An exposed valine, flanked by acidic residues on a helix, marks this site on the target, a nucleotidyltransferase domain-containing protein from Clostridium chromiireducens. All structures here were modeled, so every effect on binding is a prediction and not a measurement.

Target sequence: MKVVQKETELDSNIIEIINKVKGKAQIIFGEKLTDVILFGSYARGDQNSESDLDIMIIVNMDSFDLKKYRDTIVDIEVDISLDYDIVLSIMLQSESEFKKYDKVLPFFISIVNEGISMYG

Starting minibinder, 91 residues: SLEYLKILIKELLKLMMEGFLSPEERKIALKILTELLMNGVISEDDYNIILDIIKNGNPRIRKNMAAIVKILRKAIDKLDEIEEEEEEEEQ

A model of the two together, with the target as the first chain:
């Protein structure tokens, strides 16, 4: 994944949203939070007015355990999307599953190739 | 109340973001949408856009979700304006 130096190339509103998501993820997951990754069109720089802002939250949990956080995540998406007039899309991702498939499945390969880590 | 209407707006967006709507969820979404129209919170044009998405479209399609967020953000702005006017009149 690319180093976070690209934060200076993003709109200030986008950076503000990512920081809010990071803050909420840290409260929810604490030490289990391992990464927050911008991906999709905003990471590539080819977004338009209809594009989702795509963020992956990587957590040291099994995918089964992550399912119970779905409602909490949707509430975050709703509130931020309305506050910033943007479609925010958050994907919770198991770290172990990501590492297992990041050289195999096309979607995870695209995250590795195009994603921008905003956590560290 | 104005706060009740803001809650309805958030609940409608939450339904649209959660994915495929069950028949029961579709009924709830349509009821909320109608209540927003009847209270003057959204225009008839905006109502018809969201109605078509609920009945005939897929809210998860990027274009449709962007339209829904834009319409509901306008509704929030309208409620905030009404609330500010009422607070000024009470002072």
């Amino acid at each position: 994944m690319k180093v976070v130096q690209k934060e200076t190339e993003l709109d200030s509103n986008i950076i503000e949203i990512i920081n809010k998501v990071k803050g909420k993820a840290q409260i929810i997951f604490g030490e289990k939070l391992t990464d927050v990754i911008l991906f999709g069109s905003y990471a590539r720089g080819d977004q338009n007015s209809e594009s989702d802002l795509d963020i992956m939250i990587i957590v040291n949990m099994d995918s089964f355990d992550l399912k119970k956080y779905r409602d909490t995540i949707v509430d975050i998406e709703v509130d931020i999307s309305l506050d910033y007039d943007i479609v925010l899309s958050i994907m919770l991702q198991s770290e172990s599953e990501f590492k297992k498939y990041d050289k195999v499945l096309p979607f995870f390969i695209s995250i590795v190739n195009e994603g921008i880590s905003m956590y560290g | 109340s104005l706060e009740y209407l803001k809650i309805l707006i958030k609940e409608l967006l939450k339904l649209m973001m959660e994915g495929f709507l069950s028949p029961e969820e579709r009924k709830i979404a349509l009821k909320i949408l109608t209540e927003l129209l009847m209270n003057g919170v959204i225009s008839e044009d905006d109502y018809n856009i969201i109605l078509d998405i609920i009945k005939n479209g897929n809210p998860r399609i990027r274009k449709n979700m962007a339209a829904i967020v834009k319409i509901l953000r306008k509704a929030i702005d309208k409620l905030d304006e009404i609330e500010e006017e009422e607070e000024e009149e009470e002072q």

That valine, V78, formed a nonpolar strip with target V74 and L82, edged by D71, D75, E77 and D79. The binder's first helix lay along it, while the fourth reached toward target loops bearing E50, D85 and V87. Each variant was compared with the template, the best design up to that point.

K14L, in the binder's first helix, was predicted to be strongly deleterious. The lysine had formed salt bridges with target D71 and D75 while resting against V74 and V78. Leucine offers a nonpolar surface but no charge, which may explain why the variant could not be placed reliably on the target.

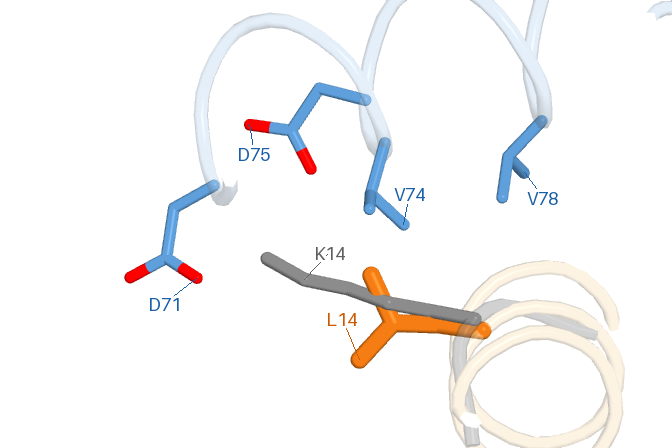
K14L near target D71, V74, D75 and V78, with the old side chain in gray, the new one in orange and target residues in blue. Throughout, dashed lines are the polar contacts of just the one model drawn; the text follows the consensus of the predictions, so the two can differ.

K10Y was computed to be highly unfavorable. Binder K10 had touched target V78 and paired with D79. Tyrosine is bulkier and cannot form that salt bridge, and no dependable binding arrangement emerged.

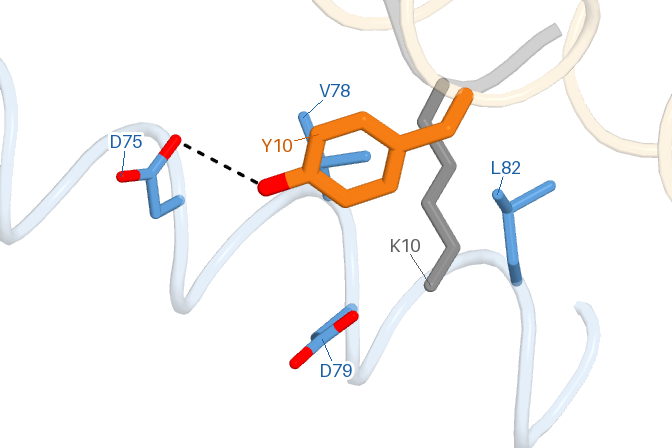
K10Y beside target D75, V78, D79 and L82.

Together, L13V and R73L were predicted to be very deleterious. Binder L13 had covered target V78 and L82, while R73 hydrogen-bonded to the backbone of L82 and D83. Valine has less reach and a leucine side chain cannot hydrogen-bond, so either change could have left the complex as uncertain as it was.

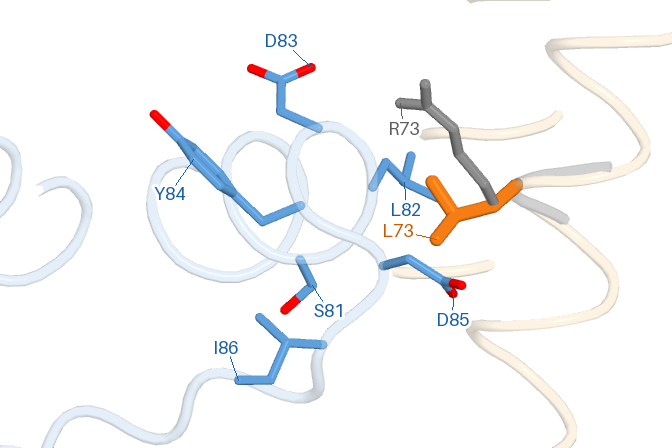
R73L near target L82, D83 and D85, with the variant laid onto the earlier pose.

For V69K, the computed effect was strongly unfavorable. Binder V69 had nestled against target S81, D85 and V87. No convincing complex formed, suggesting that a long, charged side chain fits this spot poorly despite the nearby acid.

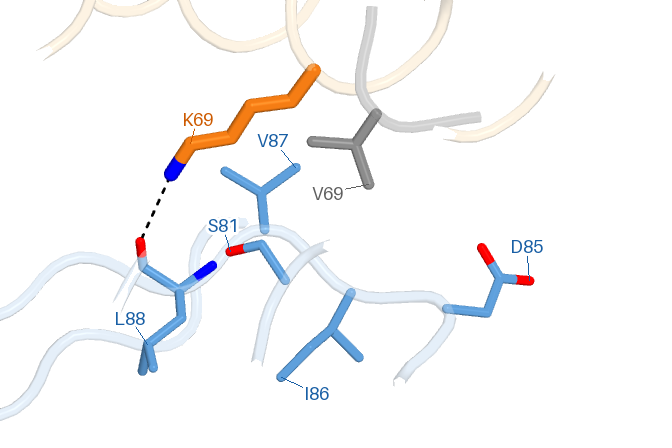
V69K among target S81, D85 and V87.

Combining K10Y with V69R was predicted to be deleterious. The binder adopted a different pose: Y10 left the target's V78 region for Y101, L105, F107 and F108, while R69 formed salt bridges with D52 and D54 and a hydrogen bond with S89. These pairings were chemically sensible, but evidently did not make up for the original interface.

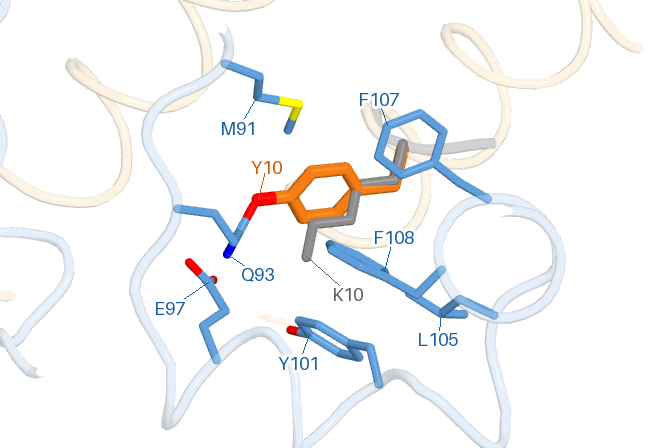
K10Y near target Y101, L105, F107 and F108, with the old binder laid onto the new pose.

K70H, in the binder's fourth helix, was predicted to be beneficial. The lysine had only grazed target D85, whereas histidine lay against it and formed a hydrogen bond. The shorter, stiffer side chain may have held its donor in a better position. This variant became the template.

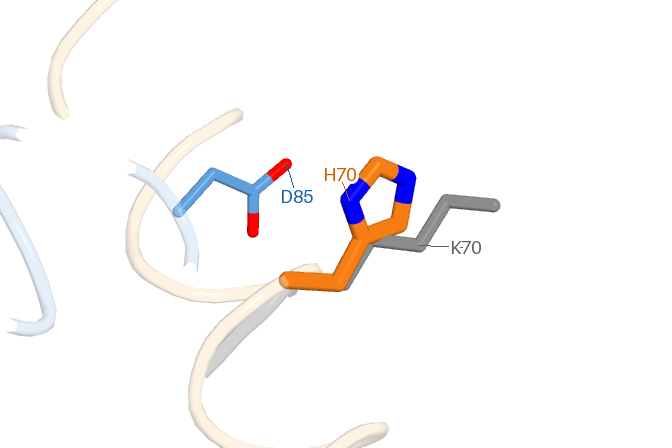
K70H next to target D85.

The pair V69N and I76Y was computed to be highly unfavorable. Binder N69 kept contact with target S81 and V87 and hydrogen-bonded to the S81 backbone, but lost D85. Y76 gave up the isoleucine's contact with target L82, which binder R73 now touched. Lost nonpolar packing at either position may have outweighed the new bond.

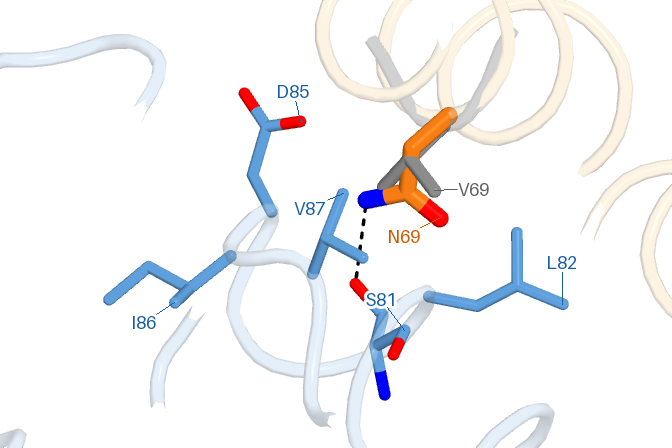
V69N near target S81, D85 and V87.

K10M with I76D was predicted to be severely deleterious. The model found no trustworthy placement for the binder. Methionine removed the charge that had paired with target D79, and aspartate put a negative charge where isoleucine had met L82 on an already acidic surface. Both were plausible liabilities.

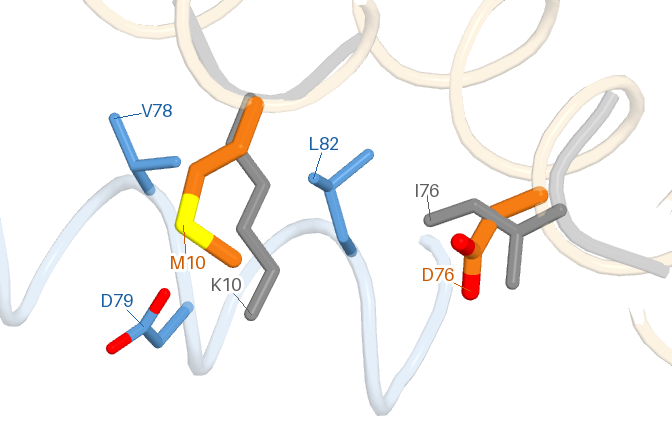
K10M and I76D near target V78, D79 and L82, with the variant laid onto the earlier pose.

L13M and E18S together were computed to be unfavorable. Binder M13 still covered target V78 and L82, and S18 removed a negative charge near D71 without making a lasting contact. However, binder K14 lost its salt bridge to D71 and its contact with V78, an indirect cost that may account for the result.

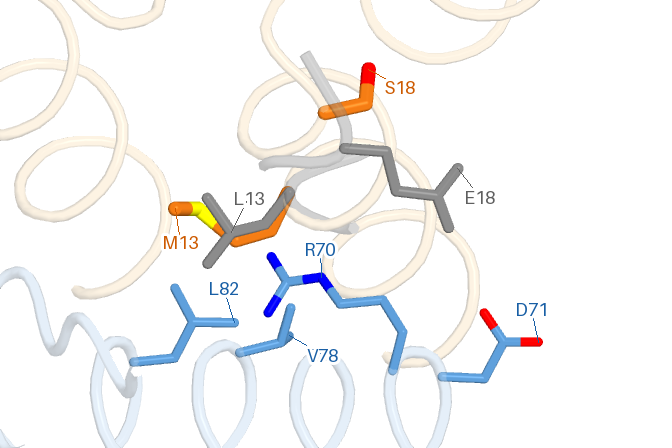
L13M and E18S with target R70, D71, V78 and L82.

For M65W with V69S, the prediction was strongly deleterious. Both original binder residues had leaned on target V87, and the variant had no well-defined docking position. Tryptophan may have crowded that patch, or serine may have left it poorly covered.

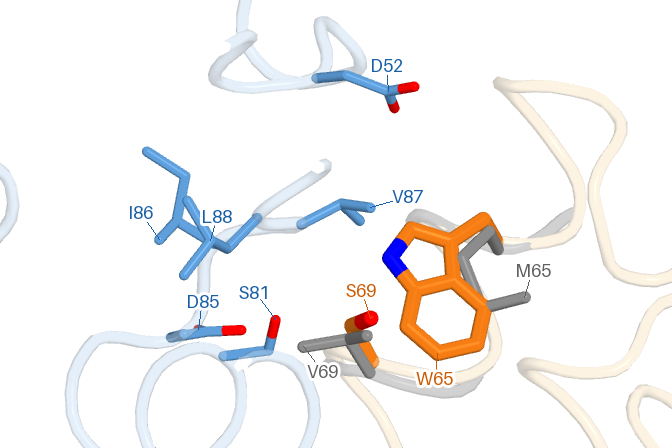
V69S and M65W around target S81, D85 and V87, with the variant laid onto the earlier pose.

E18N with R73Q was predicted to be neutral. Binder N18 removed the like charge near target D71 but only brushed R70 and V74. Q73 lay against target L82 and D85 without the arginine's backbone hydrogen bond, and binder K14 slipped off V78. Gains and losses may have canceled, and the template was retained.

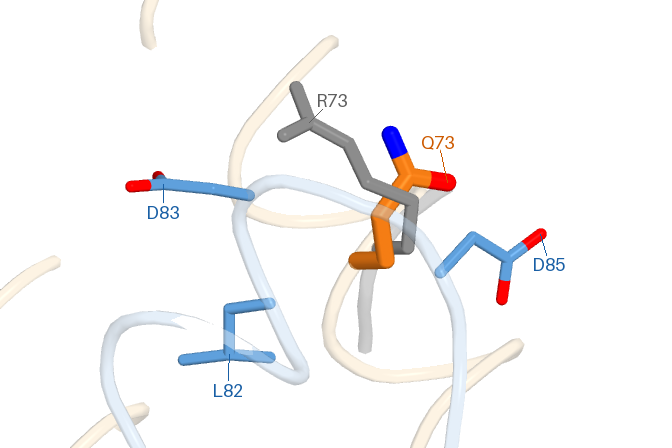
R73Q beside target L82, D83 and D85.

Pairing K14Q with L72N was computed to be very unfavorable. The binder's position became uncertain. Glutamine, like leucine before it, could not form salt bridges with target D71 and D75. Binder L72 had scarcely reached target L82, but a polar replacement might also have unsettled the binder's own packing.

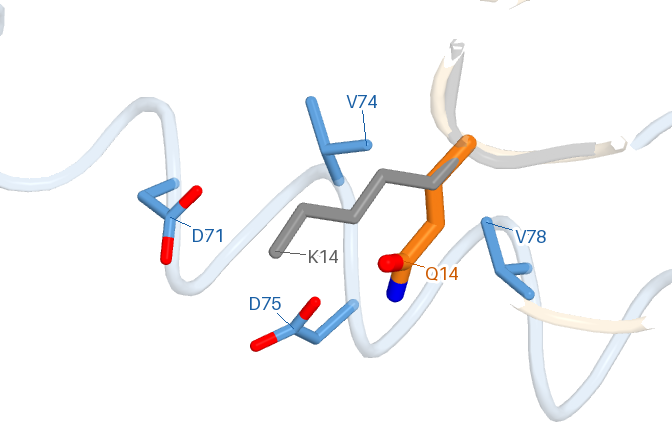
K14Q near target D71, V74, D75 and V78, with the variant laid onto the earlier pose.

The predicted effect of A66K was neutral. The binder's alanine had touched target E50; lysine turned instead to V87 and D85, forming a salt bridge and a backbone hydrogen bond with the latter. Exposed charge pairs often gain little because they compete with water, which may apply here. The change was not kept.

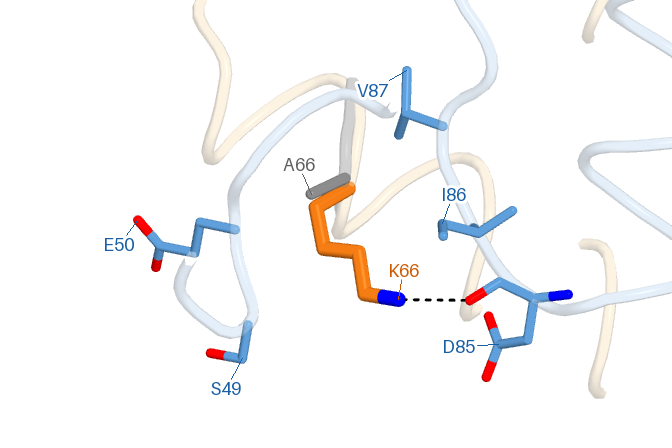
A66K near target E50, D85 and V87.

E18M together with P59T was computed to be favorable. Binder M18 removed the negative charge near target D71, packed against V74 and made a backbone hydrogen bond with R70, although binder K14 lost contact with V78. Loop position 59 had no stable target contact before or after. Since the serine and asparagine variants at 18 had also removed the charge without a gain, methionine's packing seemed the likelier benefit, but no variant isolated it. Both changes joined the template.

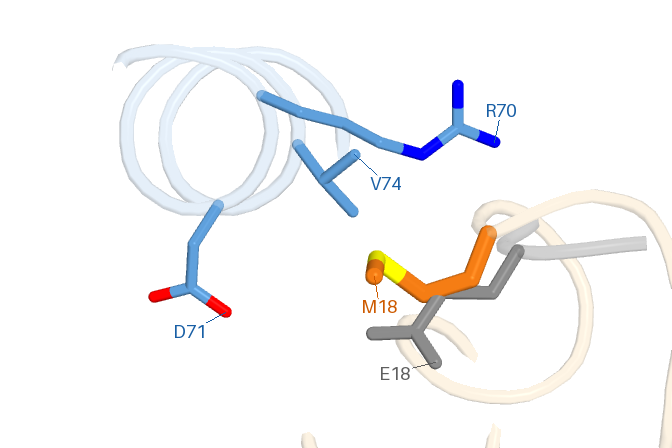
E18M beside target R70, D71 and V74.

L72R was predicted to be strongly deleterious. The binder's leucine had made only glancing contact with target L82, yet the variant yielded no reliable complex. Target contacts did not explain this, though the earlier L72N variant was also consistent with a structural role for the leucine.

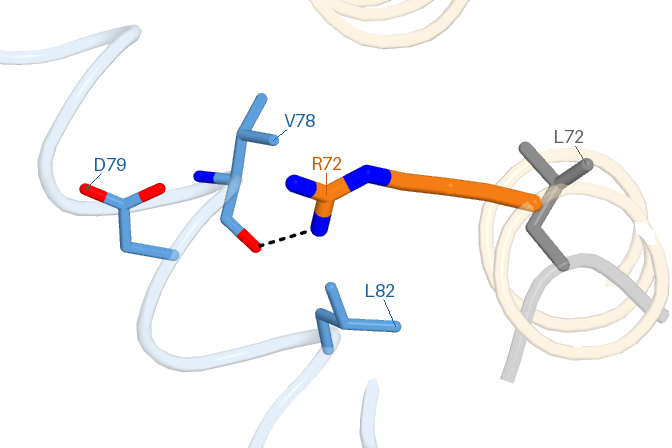
L72R near target V78, D79 and L82.

M17N was computed to be highly unfavorable. Binder M17 had packed against target E77 and V78, while asparagine made only a hydrogen bond to E77. Binder K14 also lost its salt bridge with D71, and M18 its contact with V74. The methionine therefore appeared both to cover the strip and to steady its neighbors.

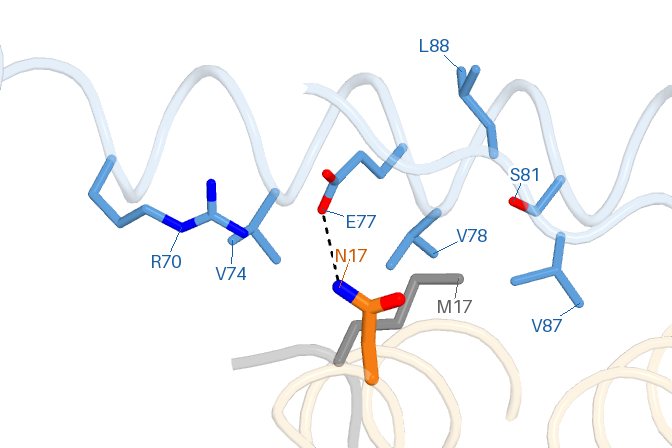
M17N near target V74, E77 and V78.

R62E with R73K was predicted to be beneficial. Binder R62 had no persistent target contact in this template, whereas E62 touched S51 and D52 and hydrogen-bonded to the D52 backbone, despite the like charges of D52 and D54. K73 preserved the arginine's hydrogen bond to the target L82 backbone and its contact with D85. The new loop contacts may have helped, but the two changes were not tested separately. Both were kept.

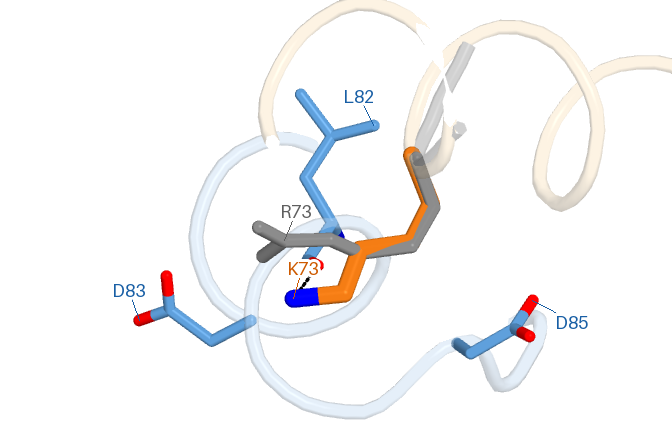
R73K beside target L82, D83 and D85.

This variant, carrying E18M, P59T, R62E, K70H and R73K, was the best overall. It had a confidently modeled interface and was computed to be far more favorable than the starting design.

Final sequence: SLEYLKILIKELLKLMMMGFLSPEERKIALKILTELLMNGVISEDDYNIILDIIKNGNTRIEKNMAAIVHILKKAIDKLDEIEEEEEEEEQ

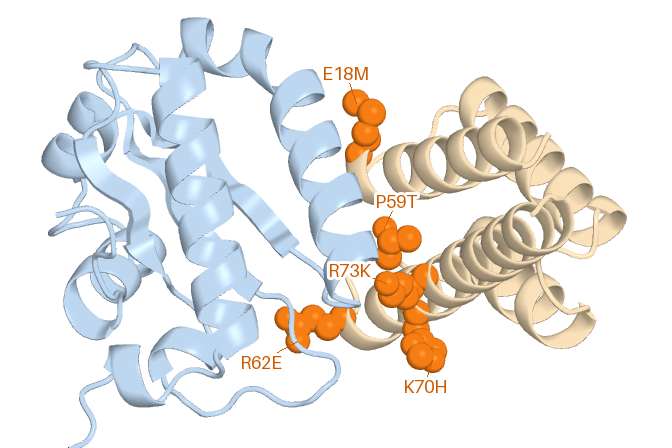
The final complex, with the target in pale blue, the binder in pale orange and side chains that differ from the start as orange spheres.

The predictions favored a binder that covers the target's nonpolar strip and pairs with the acids along its edge. On the first helix, that meant lysines at binder positions 10 and 14 for target D79, D71 and D75, and nonpolar L13, M17 and M18 over V74, V78 and L82. On the fourth, they favored M65 and a compact V69 against target V87, histidine at 70 for D85, and a long donor at 73 for the L82 backbone. Glutamate at 62 suited the target's S51–D52 loop, at least alongside K73.

They argued against removing either first-helix lysine, trading the packing at binder 17 or 69 for polar contacts, and putting polar residues at 72. Acidic as this target is, extra positive charge was not enough: it was predicted to be neutral at 66 and deleterious at 69 and 72.